# Substitutions in a minibinder against the EcoEI specificity protein

The target is the type I restriction enzyme EcoEI specificity protein from Bacillota, or possibly one domain of it.

Target sequence: MKKVKLGEVATFINGYAFKPQDWSSEGKEIIRIQNLTKTSTEINYYSGTIDKKYIVEAGDILISWSGTLGVFQWRGRSAVLNQHIFKVVFDKIDIDKSYIYEIIQQVQQFLI

Starting binder sequence: GKKHKPVDVTIYYRTNSKKFLKYIAKLAIIAVIIILKVRGEKNLEKLKRLIEKEMRKAVKKIKKRMKKEGIDAEIEFEVNVKEEN

The predicted pose of the binder on its target:
């Protein structure tokens, strides 16, 4: 049998620790758990520079893990990732993009 | 994250199907969700058992889906719990 550890399947990137003083009226959206769960319509923005790893593009898989536990697919414009949300990057195994939609749907149906 | 994690999961598999990779990806995400859900449990032996119980359920569901798709694969897992990874 072949073996793989979780860290050998994907990279799980925790978001940046944004603070209220980082917020702006323009720039990229800051993705927060309450936005993913639709418990807030308030959108905060960040106009500064940030490491590329914190940038989220449409189609990226996100896992919220503080407060509400869930898995989501980002569907918005290019945005920045707040802490307590993992961005899942399949940079270690070759997965056809056509399977990503199926993975998200089936994982969402699997809630513990 | 870079948090101190006492838990790791290893997945063992054998398959001749390229379609199997999506199930490994799915199982890895589910394993992370399970670990996150129970991370508050401080008794390490109980933590291991909780993760194993949920992993068995997840693997059973994945095997059922693979059978429906005609994918021949073997899947096993091991949960390791220790103070440092």
């Amino acid at each position: 049998m072949k073996k793989v550890k979780l860290g050998e399947v994907a990279t799980f990137i925790n978001g940046y620790a944004f603070k209220p003083q980082d917020w702006s009226s323009e720039g990229k959206e800051i993705i927060r758990i309450q936005n993913l769960t639709k418990t807030s319509t308030e959108i905060n923005y960040y106009s500064g520079t940030i490491d590329k790893k914190y940038i989220v593009e449409a189609g990226d898989i996100l896992i919220s893990w503080s407060g509400t536990l869930g898995v989501f697919q980002w569907r918005g414009r290019s945005a920045v990732l707040n802490q307590h949300i993992f961005k899942v990057v399949f940079d270690k195994i070759d997965i056809d993009k056509s399977y990503i939609y199926e993975i998200i749907q089936q994982v969402q149906q699997f809630l513990i | 994250g870079k948090k101190h994690k006492p838990v790791d999961v290893t997945i063992y598999y054998r398959t001749n199907s390229k379609k199997f990779l999506k199930y490994i990806a799915k199982l890895a995400i589910i394993a992370v969700i399970i670990i996150l859900k129970v991370r508050g449990e401080k008794n390490l032996e109980k933590l291991k058992r909780l993760i194993e119980k949920e992993m068995r359920k997840a693997v059973k569901k994945i095997k059922k889906r693979m059978k429906k798709e005609g994918i021949d694969a073997e899947i096993e897992f091991e949960v390791n719990v220790k103070e440092e990874n």

Every structure and binding outcome here comes from prediction, and nothing has been measured.

## Trial 1: K22G

Binder K22, in the first helix, lies against target Y99, E102 and I103 and forms a salt bridge with E102. With glycine there, the design is a poorer predicted binder, so the starting sequence remains the working design. G22 only grazes target I103. Losing the charge pair and the packing of the long side chain probably explains the drop, and glycine may also loosen the helix.

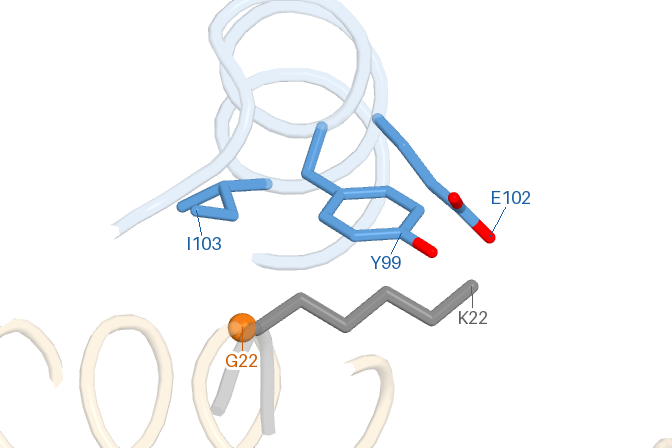
K22G beside target Y99, E102 and I103, with the old side chain in gray, the new residue in orange and target residues in blue. Here and below, any dashes link polar atoms that lie close in one sampled model; the text goes by what most predictions agree on, which may be fewer bonds.

## Trial 2: Y12F

On the binder's first strand, Y12 rests against target M1 and K3. Removing its hydroxyl leaves predicted binding about the same, and tyrosine stays. F12 keeps the contact with target K3 but not M1, suggesting that the hydroxyl contributes little.

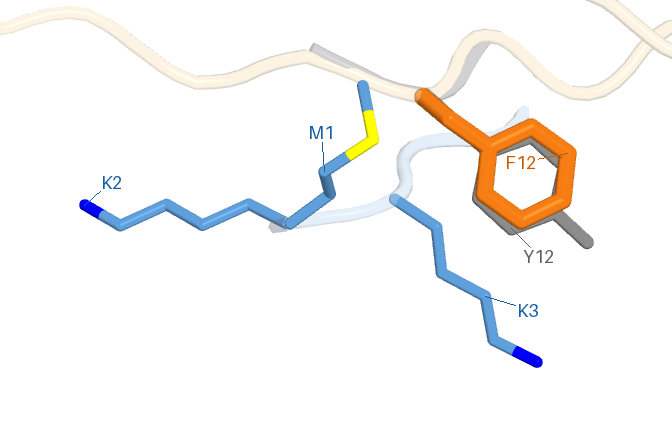
Y12F with target M1, K2 and K3.

## Trial 3: A25S+I29Y+A58N

In the binder's first helix, A25 touches target F90, and I29 touches target F90 and V107. Binder A58, in the second helix, meets target F110. The combination scores far below the working design and is dropped.

The binder can no longer be placed reliably, so there are no new contacts to read. All three substitutions bring larger, more polar side chains to hydrophobic contacts. That is a plausible cause, but none can be singled out.

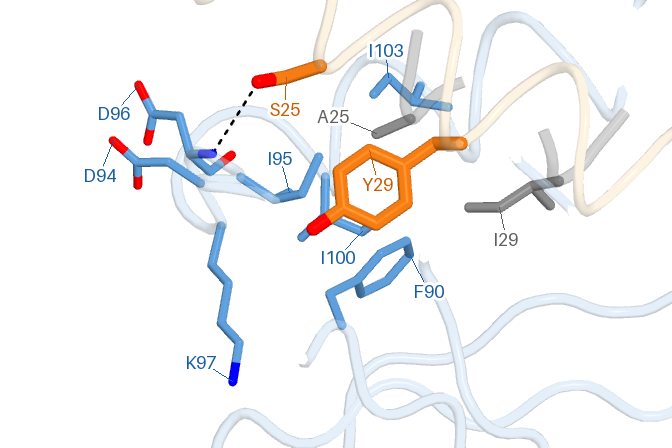
A25S and I29Y with nearby target residues, including F90, I95 and I103.

## Trial 4: Y13D+I29L+I35L

Binder Y13 pairs its backbone with target K2 and leans on target K2 and V4. In the first helix, binder I29 meets target F90 and V107, while binder I35 just reaches target L6. Together the substitutions are computed to be strongly unfavorable and are discarded.

The prediction yields no trustworthy complex. Replacing an aromatic strand residue with aspartate, which is charged and a poor strand former, is the most drastic change, though this trial does not isolate it.

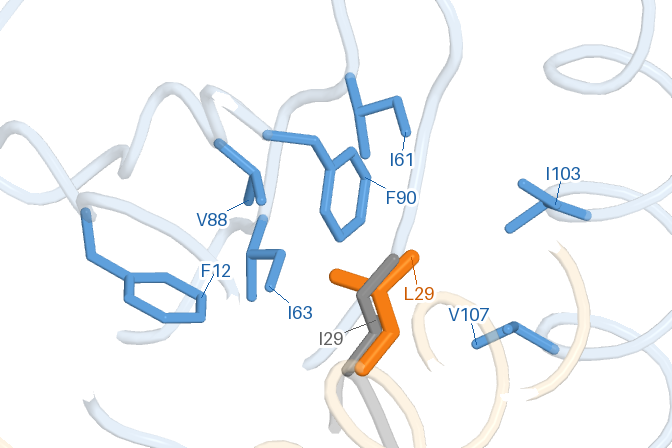
I29L among target residues including V88, F90 and V107.

## Trial 5: I11V+A25T+K37Y

Binder I11, on the first strand, shares a backbone hydrogen bond with target V4. On the binder's first helix, A25 touches target F90 and K37 touches target L69. This variant is a far poorer predicted binder, and the working design stands.

Its placement is too uncertain for contacts to explain the result. As in trial 3, binder A25 grows and gains a hydroxyl, which hints at a tight, nonpolar site, but other substitutions accompany it both times.

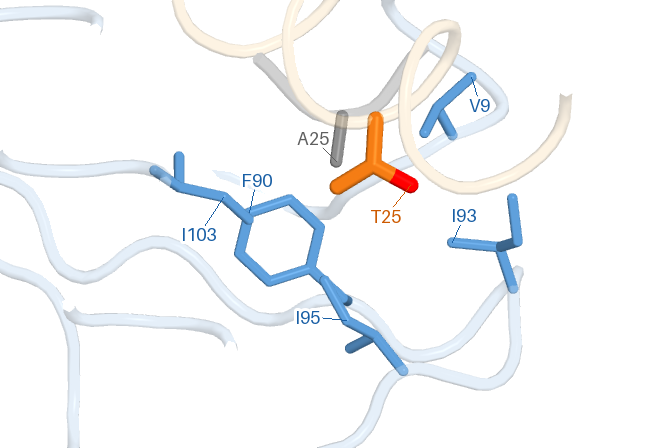
A25T with target V9, F90, I93, I95 and I103.

## Trial 6: E69K

Binder E69, in the second helix, sits near the similarly charged target E102. Reversing its charge scores level with the working design and is not kept. K69 makes no consistent contact with the target. The apparent repulsion is probably weak, and no salt bridge replaces it.

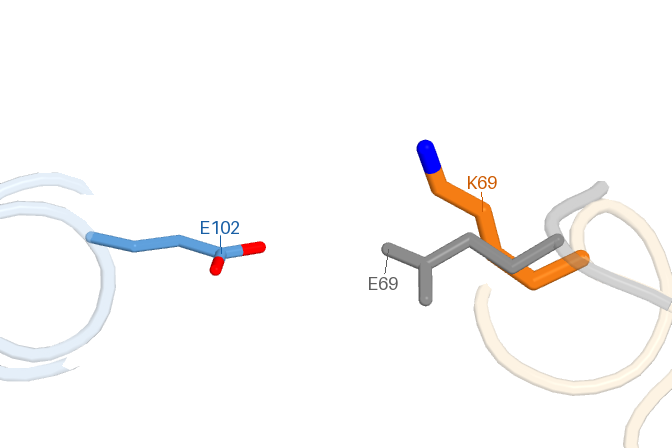
E69K and target E102.

## Trial 7: I30T+L36Y+E74Q

In the binder's first helix, I30 contacts target V107 and F110, and L36 contacts target W65 and F86. Binder E74, on the second strand, touches target M1. The set is computed to be neutral and is left behind.

Y36 and Q74 keep the same partners, while T30 holds target F110 but loses V107. Elsewhere, binder I33 gains target I63, and binder R39 loses its hydrogen bond to target W65. These sites may be tolerant, or gains and losses may cancel.

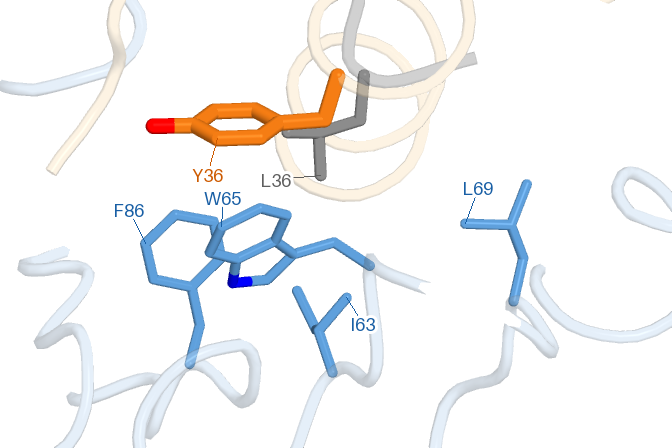
L36Y with target I63, W65, L69 and F86.

## Trial 8: K5L+D8F+K19M

These binder residues make only glancing contacts: loop residue K5 with target F86, strand residue D8 with target K5 and L6, and helix residue K19 with target Y99. Predicted binding hardly moves, so none is carried forward. Binder F8 now lies against target K5, but L5 finds no lasting partner and M19 stays marginal. Extra hydrophobic surface at the rim seems to offer little.

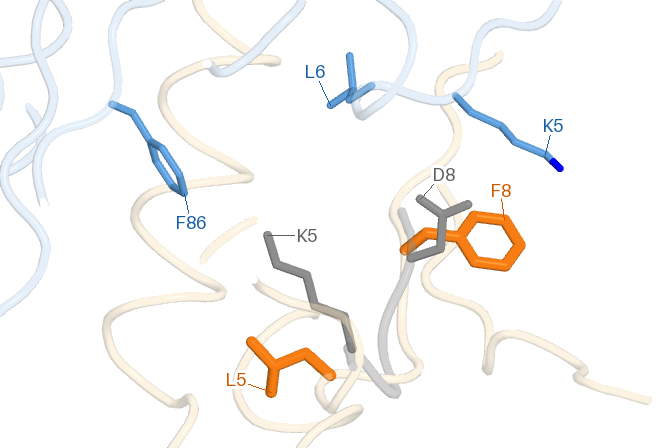
Binder substitutions D8F and K5L with target K5, L6 and F86.

## Trial 9: D8Y

Binder D8, which skims target K5 and L6, now changes alone. The variant scores alongside the working design, which keeps its aspartate. Y8 rests on target K5 as phenylalanine does, so an aromatic ring against this lysine appears to bring no net benefit.

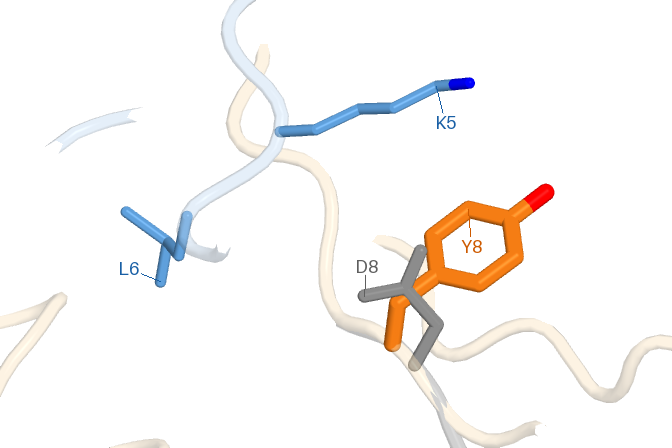
D8Y beside target K5 and L6.

## Trial 10: L21Y

Binder L21, in the first helix, brushes the target loop at I93, D94 and I95. Tyrosine makes neither a better nor a poorer predicted binder and is not adopted. The ring also reaches toward target K2, but all its contacts remain faint. Bulk alone apparently does not engage this loop.

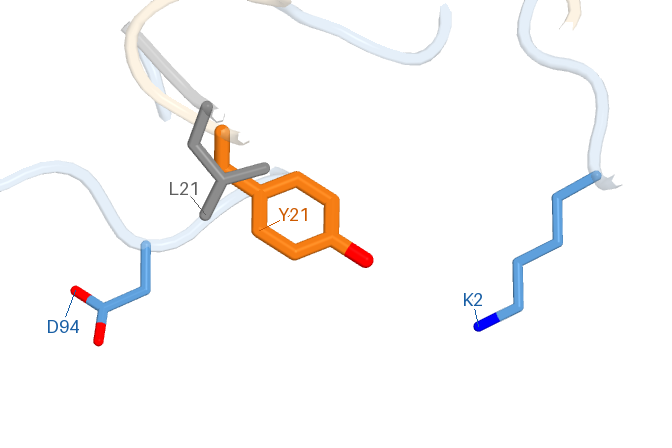
L21Y with target K2 and D94.

## Trial 11: R14I

On the binder's first strand, R14 makes slight contact with target M1. The substitution is computed to be neutral, and arginine stays. I14 sits more fully against the methionine, but covering a terminal, possibly mobile residue may be worth little.

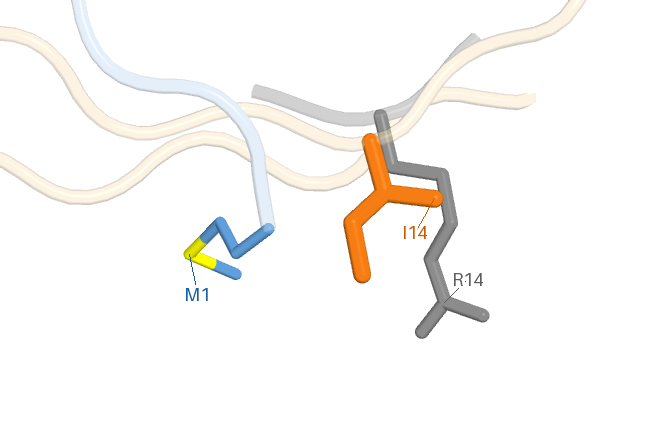
R14I next to target M1.

## Trial 12: Y12W+I33S+L36I

Binder Y12 touches target M1 and K3. Along the binder's first helix, I33 meets target L69, and L36 meets target W65 and F86. The variant scores below the working design and is rejected.

W12 and I36 retain their partners, while S33 trades target L69 for L111. Binder K22 also loses packing against target E102 and I103. A small polar serine seems ill suited to this hydrophobic surface, although the three effects cannot be separated.

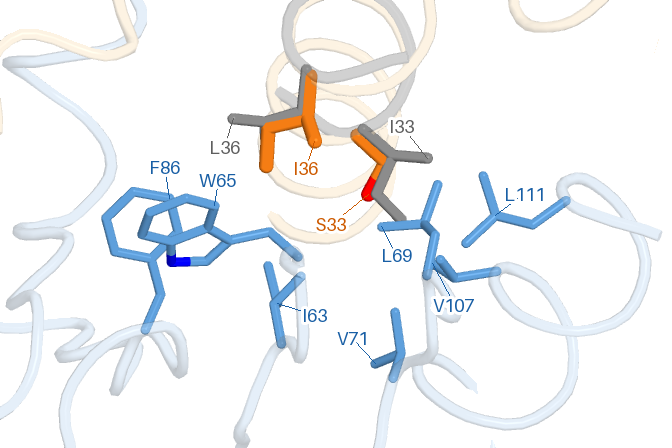
I33S and L36I with target residues including W65, L69, F86 and L111.

## Trial 13: R39A

From a binder loop, R39 lies against target W65 and hydrogen-bonds to its backbone. Trimming it to alanine leaves predicted binding essentially unchanged, and the working design is retained. A39 has no persistent target contact, so the arginine's interactions look dispensable, perhaps because ordering a flexible side chain costs about what they return.

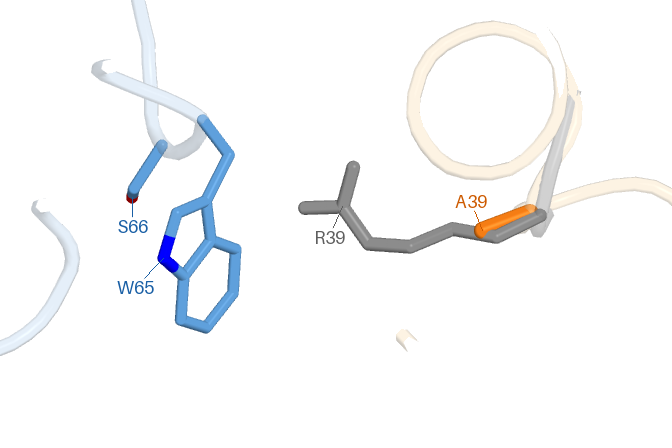
R39A with target W65 and S66.

## Trial 14: L21N

Binder L21, in loose contact with target I93, D94 and I95, now becomes asparagine. The result is a better predicted binder and becomes the working design.

N21 hydrogen-bonds to the backbone of target D94. Nearby, binder K26 gains a salt bridge to target E102 and contact with I103, as binder K22 gives up packing on both. Binder I24 shifts from target V9 to V4. A short amide probably suits the loop's available backbone, making a bond that neither leucine nor tyrosine provides here.

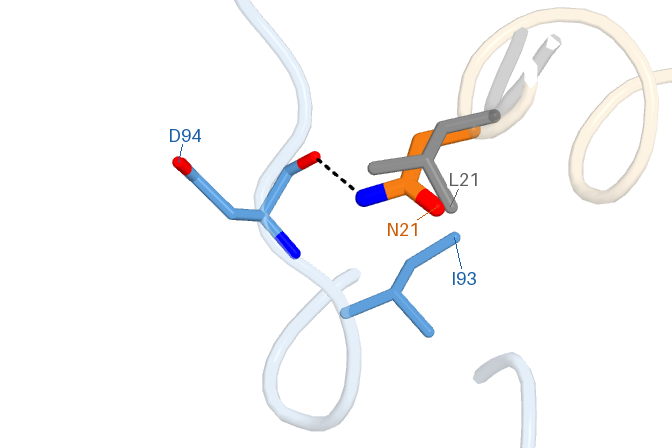
L21N beside target I93 and D94.

## Trial 15: I29L

In the working design, binder I29 contacts target V88, F90 and V107. Leucine scores about the same and is not taken up here. L29 touches the same residues, so this hydrophobic patch seems to accept either isomer. That points toward Y13D or I35L for the large drop in trial 4, although the background differs.

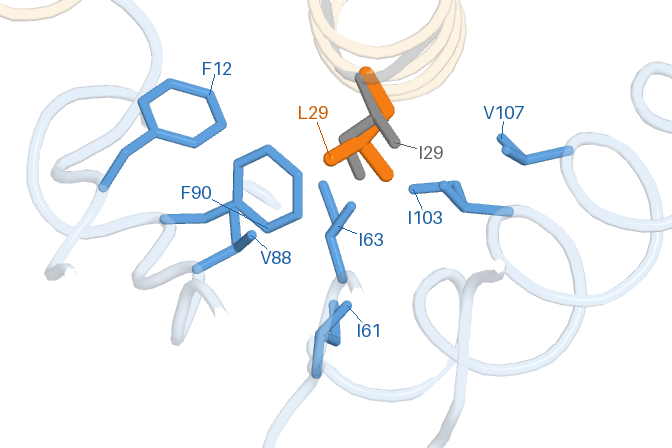
I29L with target residues including I61, I63, V88, F90 and V107.

## Trial 16: K22A

Binder K22 now lies against target Y99 and keeps its salt bridge with E102. Alanine is computed to be unfavorable, so lysine stays.

A22 still touches target Y99, but the salt bridge disappears, as does the one from binder K26. Alanine favors helices and glycine does not, yet both do worse than lysine. Loss of the long, positive side chain is therefore the likelier common cause.

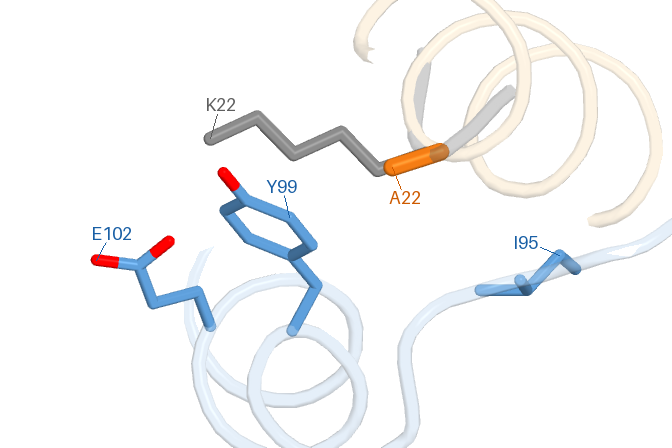
K22A with target I95, Y99 and E102.

## Trial 17: I11L

Binder I11 engages target V4 through a backbone hydrogen bond. Leucine scores above the working design and is carried forward with N21.

L11 preserves that bond and adds side-chain packing against target V4 and L6. Binder V9 recovers its backbone bond to target L6, binder L27 also reaches that leucine, and binder I24 returns from target V4 to V9. Moving the branch point outward probably lets the side chain fit better beside the paired strands.

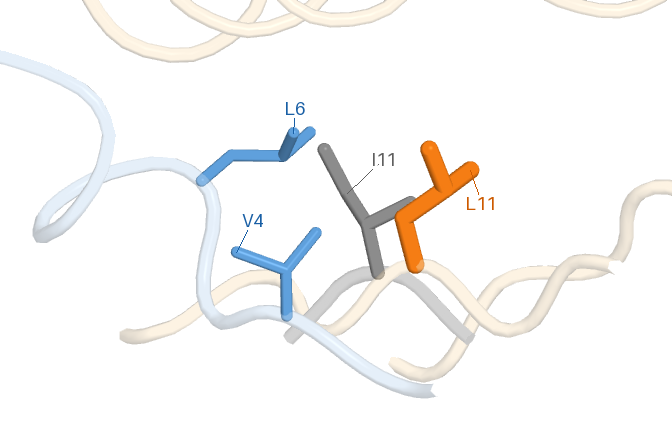
I11L with target V4 and L6.

## Trial 18: K26Q+I29L+V32M

All three sites lie in the binder's first helix. K26 touches target E102, I103 and Q106, with a salt bridge to E102 and a hydrogen bond to Q106. I29 now contacts target I61, I63, F90 and V107, and V32 contacts target F12 and F86. The combination is computed to be favorable, and all three enter the working design.

Q26 gives up those polar bonds and lies along target I103, Q106 and V107. L29 meets target V88, F90 and V107, while M32 spans target F12 and I63. Binder K22 and A25 both gain target I103. A better-seated helix may outweigh the lost bonds. No substitution can take sole credit, and I29L alone is neutral in the earlier background.

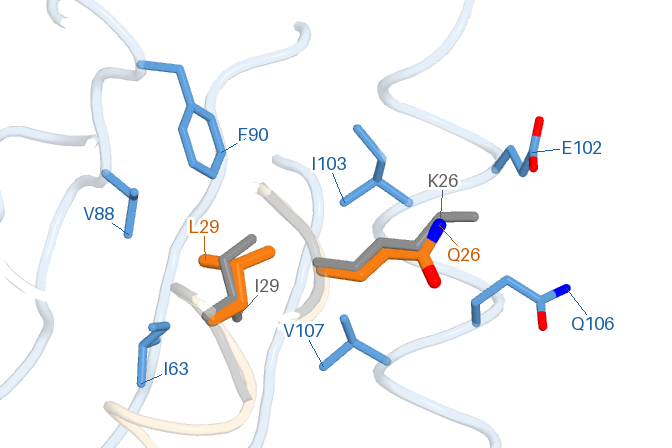
K26Q and I29L with target residues including F90, E102, I103, Q106 and V107.

## Trial 19: V9W

Binder V9, on the first strand, meets target L6 through both a backbone hydrogen bond and packing. Tryptophan gives a poorer predicted binder and is dropped. W9 keeps both interactions, but binder A28 and A31 lose target L6, and binder A25 loses target I103. The large ring probably pushes the helix away from the target.

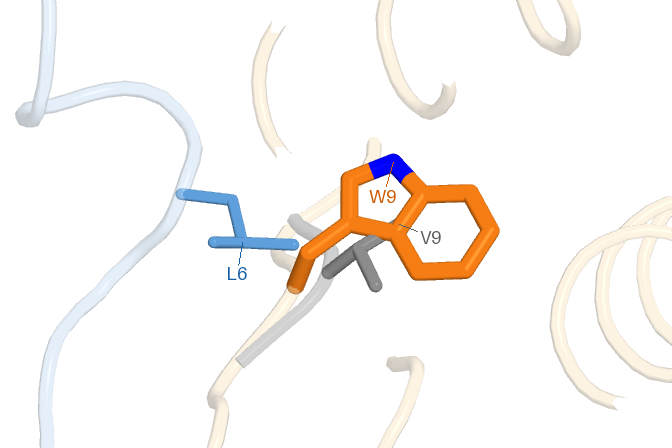
Binder substitution V9W beside target L6.

## The final design

The best design comes from trial 18 and carries I11L+L21N+K26Q+I29L+V32M. It is a far better predicted binder than the starting design, and its interface is modelled with confidence.

Final binder sequence: GKKHKPVDVTLYYRTNSKKFNKYIAQLALIAMIIILKVRGEKNLEKLKRLIEKEMRKAVKKIKKRMKKEGIDAEIEFEVNVKEEN

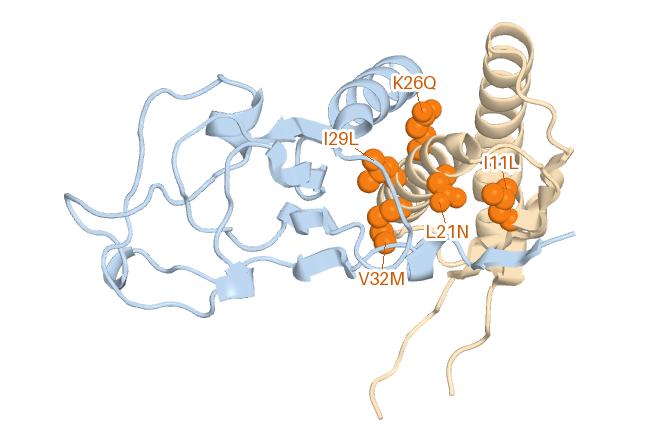
The final complex, with the target in pale blue, the binder in pale orange and side chains that differ from the start as orange spheres.

## What this target wants from a binder

The predictions favor a strand and a helix working together. Binder positions 9, 11 and 13 pair their backbones with target L6, V4 and K2. Leucine is preferred to isoleucine at 11, and compact valine to tryptophan at 9, where bulk seems to displace the helix. Y13 is best retained, though it is never varied alone.

On the helix, the predictions favor a largely nonpolar face. Binder A25 and L29 cover target F90, binder M32 and I33 meet target I63, and binder L36 lies against target W65 and F86. The binder's small A28 and A31 sit close to target L6. Binder Q26, L29 and M32 are supported as a set.

The polar side chains with the clearest support are binder N21, whose amide bonds to the backbone of target D94, and binder K22, whose positive charge pairs with target E102.

The predictions argue against shortening binder K22 and, less certainly because the substitutions come in groups, against polar replacements at binder positions 13, 25, 29, 33 and 58. The changes tried at binder positions 8, 14, 39 and 69 make little difference, so gaining a contact or removing a repulsion at the rim does not by itself improve predicted binding.